# Mutating a minibinder against bacterial methionine–tRNA ligase

The target is a bacterial methionine–tRNA ligase, possibly a single domain of it.

Target sequence: MAADETQVDISEFARLDLRTGTVLEAAAVEGSDKLVVMKIDIGGEVRQIVASIRASYAPESLAGKKTVVLANLKKALIRGVESHGMILAAGSPEGIVLLRPESDIDSGVRIR

Starting binder: QNAYSELVKRLKEYAKKNGLPALREVLSSKEKLKAFAKEQGFSDEDINNAIAFGELLDISPDFEFALDIFEDIEKELQ

Modelled complex:
Amino acid sequence: MAADETQVDISEFARLDLRTGTVLEAAAVEGSDKLVVMKIDIGGEVRQIVASIRASYAPESLAGKKTVVLANLKKALIRGVESHGMILAAGSPEGIVLLRPESDIDSGVRIR
Amino acid sequence: QNAYSELVKRLKEYAKKNGLPALREVLSSKEKLKAFAKEQGFSDEDINNAIAFGELLDISPDFEFALDIFEDIEKELQ
Repeated sequence: MAADETQVDISEFARLDLRTGTVLEAAAVEGSDKLVVMKIDIGGEVRQIVASIRASYAPESLAGKKTVVLANLKKALIRGVESHGMILAAGSPEGIVLLRPESDIDSGVRIR
Repeated sequence: QNAYSELVKRLKEYAKKNGLPALREVLSSKEKLKAFAKEQGFSDEDINNAIAFGELLDISPDFEFALDIFEDIEKELQ
């Protein structure tokens, strides 16, 4: 009789500020084959977010894409570049796939 | 403040003092990286957060982010 350590309460999920976003611009991080730095509109605010997606997404292909963003993640410094938030993606042996809303939706809509 | 960023900083300092072969040994397994972080004064919670962040950043459940850290530090020491 052991607790399931992988379970979460709904209140833990509710603390995550997940939002829709739109990539405004993106560039390769200098000196990195894997990192892309993006400016992402999350509704009334623009975030700089770094992600290891260059193997699957050329930086020039990212502007205009709708995204899912975790907005209340602590800031990080990645290869000297400040990152505030996390873009959600799924990884597989075949590559990385970004999560996006199934239909068009405004940036900054809270995801539940 | 981010535990991953602080751990990478300590790994850079370690490599500067002890050389790249020593860094590669620390990065050769999660267990060795955790042991290094413990010696550096990181709490268990911070160690778990740093590793989780690296796995999420690489979008990979494996310890592949350790290779990225090694290569980045190697380039910076060059």

All structures and binding effects here are model predictions, and experiments might show something different.

## 1. Phenylalanine 53 to leucine

The starting binder is our first reference, the best design so far against which a candidate is judged. This candidate mutates its phenylalanine 53, a helix 4 residue resting against the target's Ala76, Ile78 and Met86, to leucine.

The predicted effect is negative, and the binder has no reliable placement on the target. Leucine is also hydrophobic, but probably covers this patch less well than a broad aromatic ring.

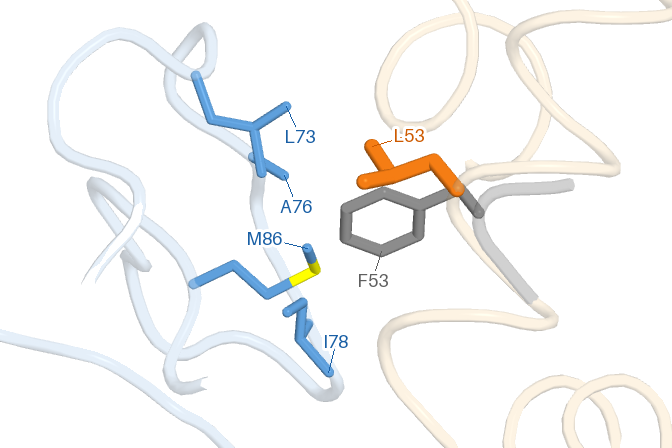
Phenylalanine 53 to leucine near the target's Ala76, Ile78 and Met86, with the old side chain gray, the new one orange and target residues blue. The close-ups each come from a single predicted structure, whose polar contacts are dashed; the text counts only contacts that most of the models share.

## 2. Serine 5 to glutamate, leucine 27 to phenylalanine

The binder's Ser5, in helix 1, hydrogen-bonds to the backbone of the target's Leu77. Its Leu27, in helix 2, has no lasting target contact.

Predicted binding is reduced, and the binding mode becomes uncertain. Losing the serine hydroxyl is a plausible cause, though the two mutations cannot be separated.

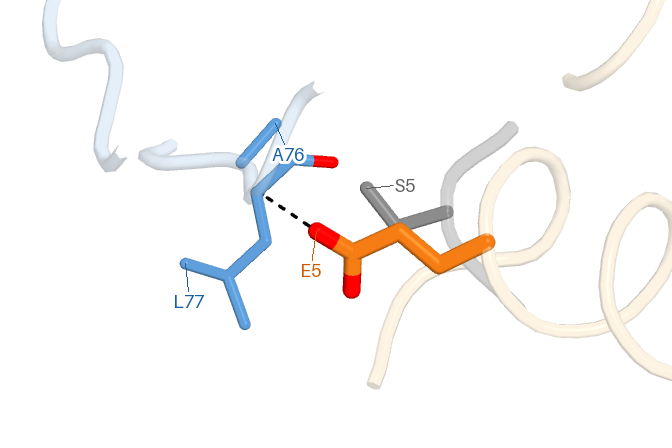
Serine 5 to glutamate beside the target's Ala76 and Leu77.

## 3. Isoleucine 59 to serine

The binder's Ile59 sits in the loop after helix 4, against the target's Ala89, Ala90 and Ile96.

Serine here is predicted to be neutral, so the reference stays. Ser59 retains the Ile96 contact, and the backbone of binder Leu57 gains a hydrogen bond to target Ser52. Meanwhile, binder Phe53 leaves target Met86, binder Asp68 stops packing against target Lys34, and binder Lys75 approaches the like-charged target Arg79. Gains and losses may roughly cancel.

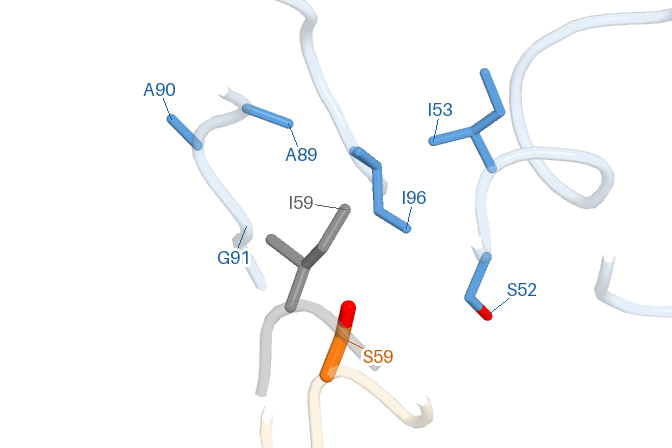
Isoleucine 59 to serine near the target's Ala89, Ala90 and Ile96.

## 4. Serine 5 to tryptophan

This candidate replaces only Ser5, the binder's link to the backbone of target Leu77, with tryptophan.

The mutation is predicted to destabilize the complex, and no dependable pose emerges. A bulky indole probably cannot fit where a small hydroxyl approaches the target's main chain.

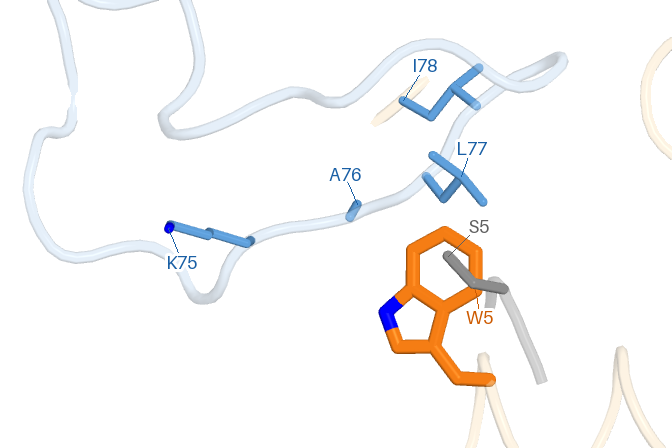
Serine 5 to tryptophan beside target residues Lys75 to Ile78.

## 5. Isoleucine 59 to glycine

Glycine removes the binder side chain that lies against the target's Ala89, Ala90 and Ile96.

Predicted binding is essentially unchanged, and the reference stands. Gly59 makes no persistent contact, and the binder's Phe53 and Leu56 both leave target Met86. However, the binder's Leu57 backbone bonds to target Ser52, and its Asp58 forms a salt bridge with target Lys34. The isoleucine seems dispensable, perhaps because its neighbors compensate.

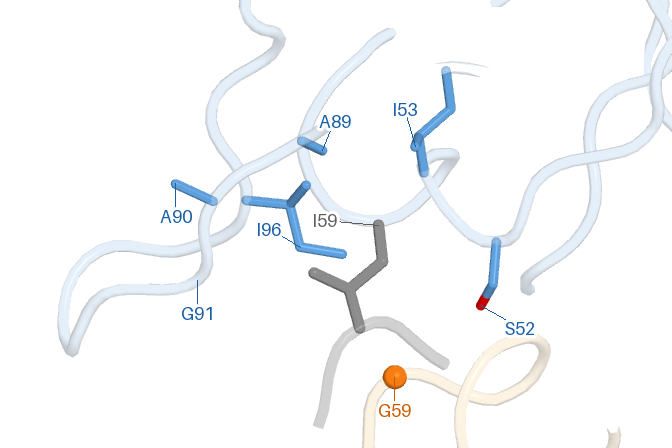
Isoleucine 59 to glycine near the target's Ala89, Ala90 and Ile96.

## 6. Serine 5 to proline, aspartate 68 to serine

The binder's Ser5 bonds to the target's Leu77 backbone, while its Asp68, in helix 5, packs against and pairs with target Lys34.

Predicted affinity falls, leaving the binder's placement in doubt. Proline lacks a hydroxyl and can strain a helix, while serine cannot form a salt bridge. Either could be responsible.

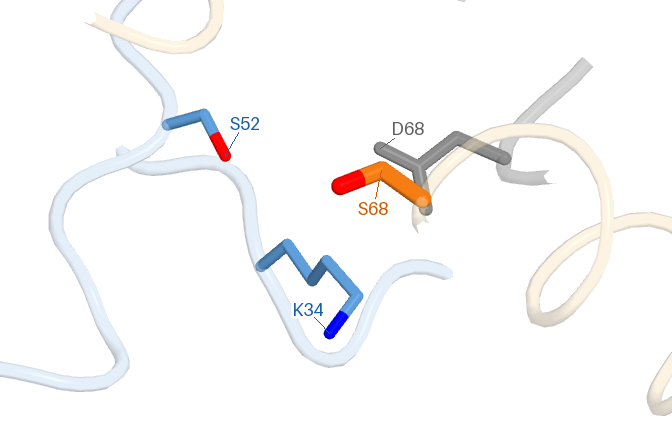
Aspartate 68 to serine near the target's Lys34 and Ser52.

## 7. Isoleucine 59 to methionine, aspartate 72 to glutamate

The binder's Ile59 touches the target's Ala89, Ala90 and Ile96. Its Asp72, in helix 5, lies against target Arg79 and forms a salt bridge with it.

The predicted effect is positive, and this candidate becomes the reference. Met59 contacts Ala89 and Ile96, Glu72 touches Arg79 without the salt bridge, and binder Phe53 leaves target Met86. These contacts do not explain the gain, and neither mutation can be credited alone.

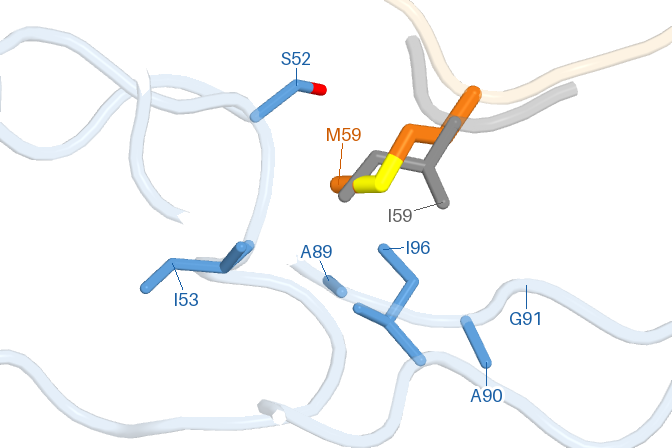
Isoleucine 59 to methionine near the target's Ala89, Ala90 and Ile96.

## 8. Glutamine 1 to glutamate, leucine 56 to phenylalanine

The binder's N-terminal Gln1 grazes the target's Lys75 and Leu77, and its Leu56, in helix 4, rests on target Met86.

Together the mutations are predicted to be neutral, and neither is kept. Glu1 makes the same faint contacts, while Phe56 finds no stable partner. This suggests that the Met86 contact contributes little.

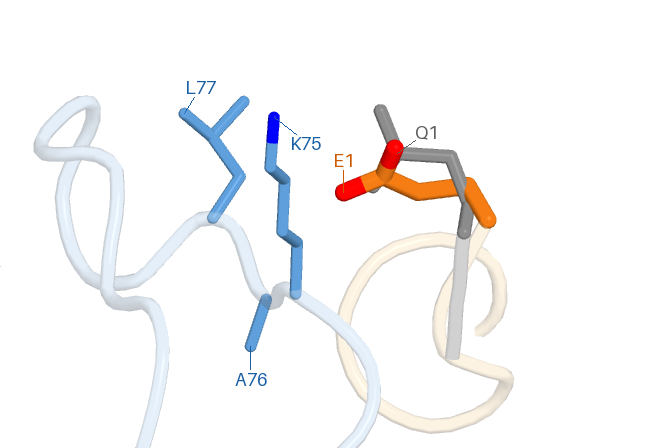
Glutamine 1 to glutamate near the target's Lys75, Ala76 and Leu77.

## 9. Serine 5 to isoleucine

Here the binder's Ser5, hydrogen-bonded to the target's Leu77 backbone, becomes isoleucine.

Predicted binding is sharply reduced, with no trustworthy pose. Isoleucine adds branched bulk and has no side-chain hydrogen-bonding group. Like the earlier substitutions, this points to a site that needs a small polar residue.

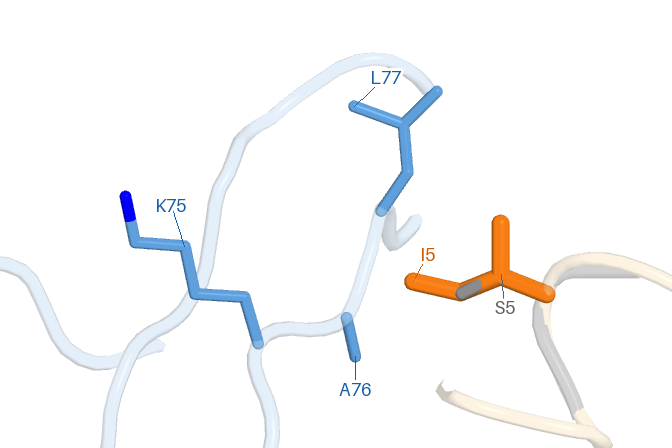
Serine 5 to isoleucine, laid onto the reference pose beside the target's Lys75, Ala76 and Leu77.

## 10. Leucine 56 to serine

The binder's Leu56, which leans on target Met86, becomes a small polar serine.

Predicted affinity holds about level, so the reference remains. Ser56 only brushes Met86. With both phenylalanine and serine tolerated, this position looks peripheral.

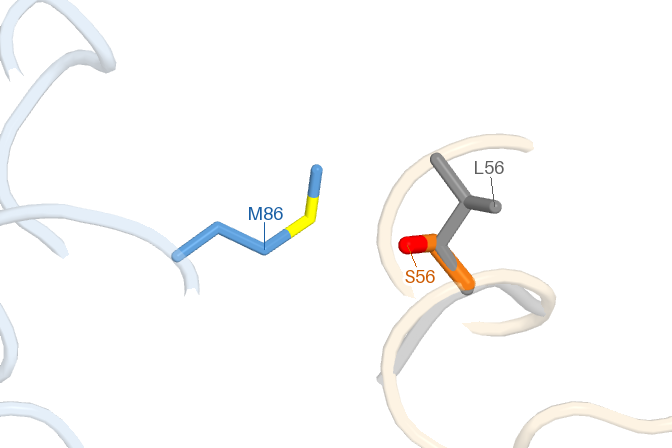
Leucine 56 to serine beside the target's Met86.

## 11. Aspartate 58 to isoleucine

In the current reference, the binder's Asp58, at the end of helix 4, forms a salt bridge with target Lys34.

Isoleucine is predicted to be beneficial and is carried forward. Ile58 makes only glancing contact with the target's Lys34 and Ser52, so new packing hardly explains the gain. Possibly the salt bridge did not repay the cost of drawing a carboxylate out of water.

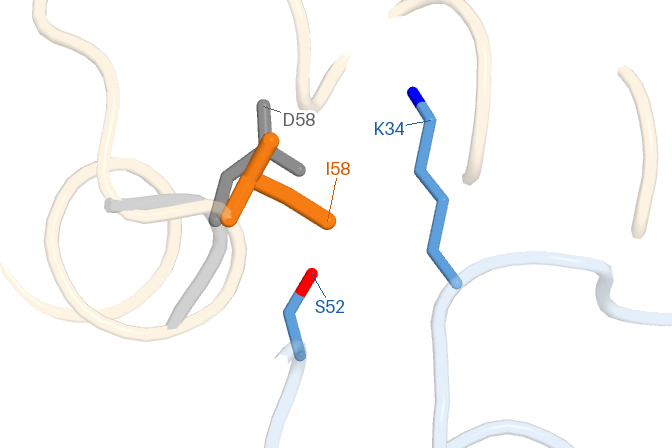
Aspartate 58 to isoleucine near the target's Lys34 and Ser52.

## 12. Glutamine 1 to glutamate, asparagine 2 to aspartate

The binder's Gln1 skims the target's Lys75, Ala76 and Leu77. Its Asn2 rests on Ala76 and makes a backbone-to-backbone hydrogen bond with Lys75.

The pair is predicted to be deleterious. Glu1 loses its contacts, and Asp2 keeps Ala76 but not the hydrogen bond, although binder Met59 gains target Ile53. Glu1 was tolerated in candidate 8, which casts suspicion on Asp2 or the combined charge, but the background differs.

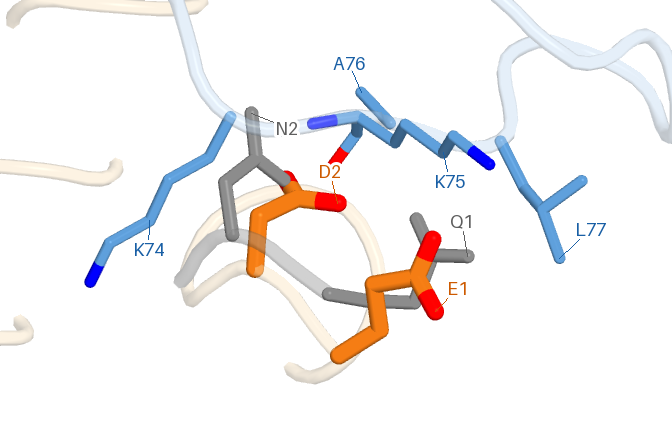
Glutamine 1 to glutamate and asparagine 2 to aspartate beside target residues Lys74 to Leu77.

## 13. Glutamine 1 to alanine

Alanine shortens the binder's Gln1, which lightly touches the target's Lys75, Ala76 and Leu77.

Predicted affinity falls. Ala1 retains just a faint contact with Lys75. A longer polar side chain may help seat the N-terminus, though such light contacts are thin evidence.

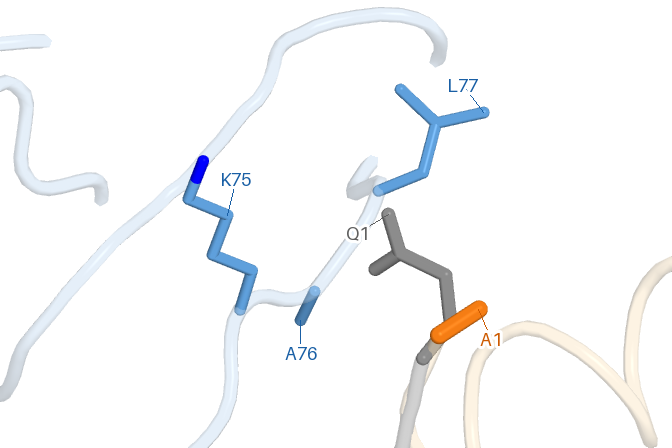
Glutamine 1 to alanine near the target's Lys75, Ala76 and Leu77.

## 14. Aspartate 68 to glutamine

In this reference, the binder's Asp68 engages target Arg79 through a salt bridge and a backbone hydrogen bond.

The predicted effect of glutamine is strongly negative. Gln68 instead contacts the target's Lys34 and Leu35 and hydrogen-bonds to Ser52. The binder's Leu57 gains a backbone bond to Ser52 and its Met59 reaches target Ile53, but its Asn2 loses the bond to target Lys75. The new contacts apparently cannot replace the charge pairing with Arg79.

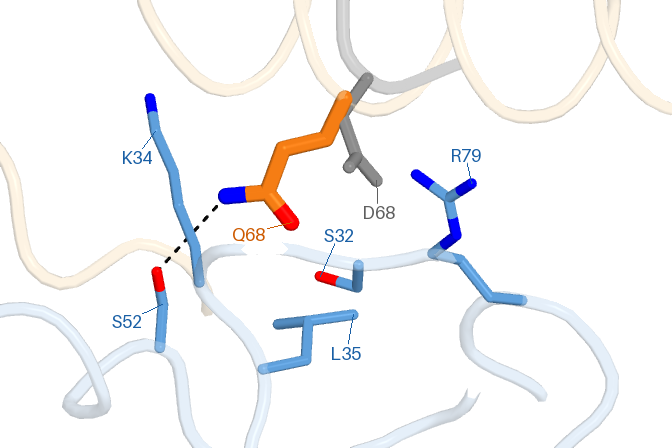
Aspartate 68 to glutamine among the target's Lys34, Leu35, Ser52 and Arg79.

## 15. Phenylalanine 53 to leucine, glutamate 71 to threonine

The binder's Phe53 covers the target's Ala76 and Ile78, and its Glu71, in helix 5, forms a salt bridge with target Arg79.

These mutations are predicted to destabilize the complex. Leu53 reaches only Ile78, Thr71 has no regular partner, and binder Asn2 loses its bond to target Lys75. The binder's Ile58 backbone and Met59 gain contacts with target Ser52 and Ile53, respectively. Leu53 was already unfavorable alone, so the role of Thr71 is unclear.

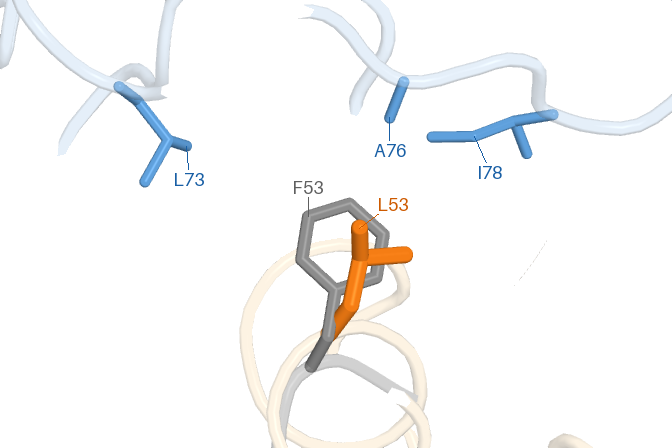
Phenylalanine 53 to leucine near the target's Leu73, Ala76 and Ile78.

## 16. Phenylalanine 53 to isoleucine, methionine 59 to isoleucine

The binder's Phe53 sits on the target's Ala76 and Ile78, and its Met59 on Ala89 and Ile96.

Predicted binding is reduced, and the pose shifts. Binder Ile53 has no sustained contact, while Ile59 touches the target's Ala51, Ala89 and Ile96. The binder also loses Asn2's bond to target Lys75, along with Asp68's backbone bond and Glu71's salt bridge to target Arg79. Losing the ring may unseat the binder, but that mutation is not isolated here.

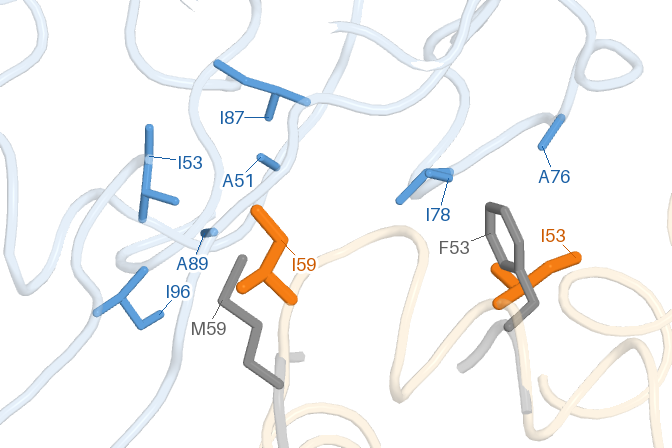
Phenylalanine 53 and methionine 59, each mutated to isoleucine, near the target's Ala51, Ala76, Ile78, Ala89 and Ile96.

## 17. Isoleucine 58 to phenylalanine

The binder's Ile58 only just reaches the target's Lys34 and Ser52.

With phenylalanine, predicted affinity rises substantially, making this the new reference. Phe58 settles against the target's Lys34, Leu35 and Ser52, and binder Glu64 gains a salt bridge to Lys34. The ring probably fills space that aspartate and isoleucine left open, covering the leucine and the lysine's hydrocarbon stem.

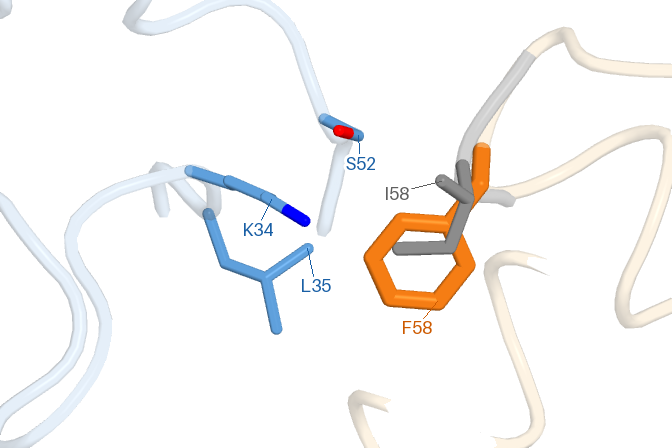
Isoleucine 58 to phenylalanine beside the target's Lys34, Leu35 and Ser52.

## 18. Glutamate 72 to tyrosine

The binder's Glu72 lies against target Arg79 without forming a salt bridge.

Tyrosine is predicted to stabilize the complex and joins the reference. Tyr72 also lies against Arg79. The binder's Leu57 backbone gains a hydrogen bond to target Ser52, as Phe58 loses contact with that serine. An aromatic face may suit the arginine's flat, charged end better than another acid does, with binder Asp68 and Glu71 already nearby.

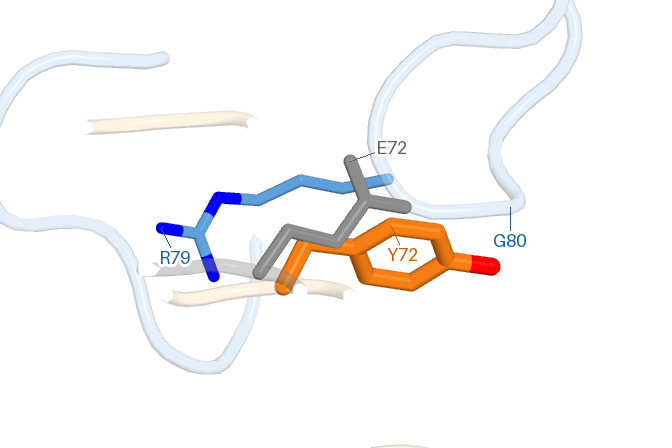
Glutamate 72 to tyrosine beside the target's Arg79 and Gly80.

## 19. Phenylalanine 53 to glutamine

The binder's Phe53, resting on the target's Ala76 and Ile78, becomes glutamine.

The mutation is predicted to be deleterious and is not kept. Gln53 scarcely reaches either residue, though binder Phe58 regains target Ser52. As with leucine and isoleucine, the replacement seems unable to match the ring's coverage.

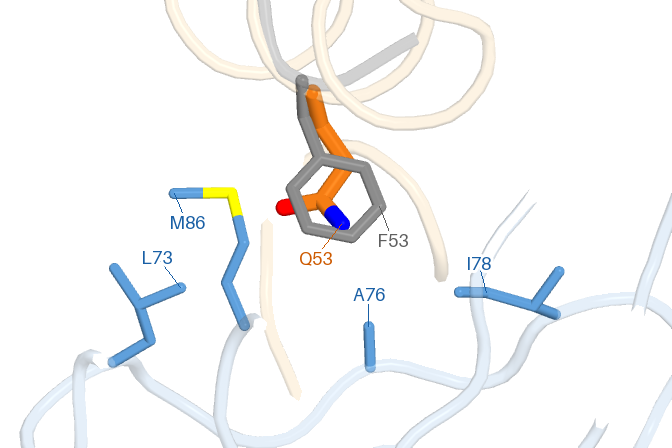
Phenylalanine 53 to glutamine near the target's Ala76, Ile78 and Met86.

## What this target wants from a binder

Candidate 18 is the best design overall, carrying Phe58, Met59 and Tyr72. Its predicted binding is greatly improved over the start, and its interface is modelled with confidence.

Final binder: QNAYSELVKRLKEYAKKNGLPALREVLSSKEKLKAFAKEQGFSDEDINNAIAFGELLFMSPDFEFALDIFEYIEKELQ

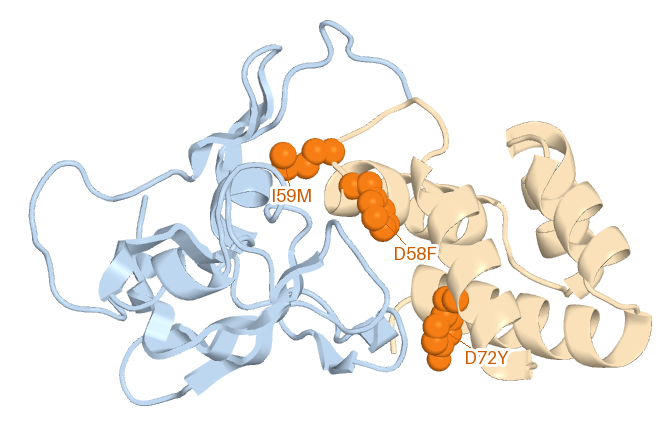
The final complex, with the target pale blue, the binder pale orange and side chains that differ from the start as orange spheres.

The predictions favor aromatic rings at three binder positions: Phe53 on the target's Ala76 and Ile78, Phe58 on Lys34 and Leu35, and Tyr72 on Arg79. Between the phenylalanines, binder Leu57 touches target Ile78 and bonds through its backbone to Ser52.

They also favor acids beside the target's basic residues, above all binder Asp68 at Arg79. Binder Glu71 shares that arginine and Glu64 pairs with Lys34, though neither is tested alone. Charge pairing is not always preferred, since position 58 fares better when hydrophobic.

At the binder's N-terminus, the predictions favor polar residues along the target's exposed backbone: Gln1 and the small Ser5 bond to Leu77, and Asn2 to Lys75. Binder positions 56 and 59 appear more forgiving.

The changes to avoid, on these predictions, are replacing Ser5 with something bulky, removing the ring at 53, neutralizing Asp68, trimming Gln1 to alanine and making both of the first two residues acidic.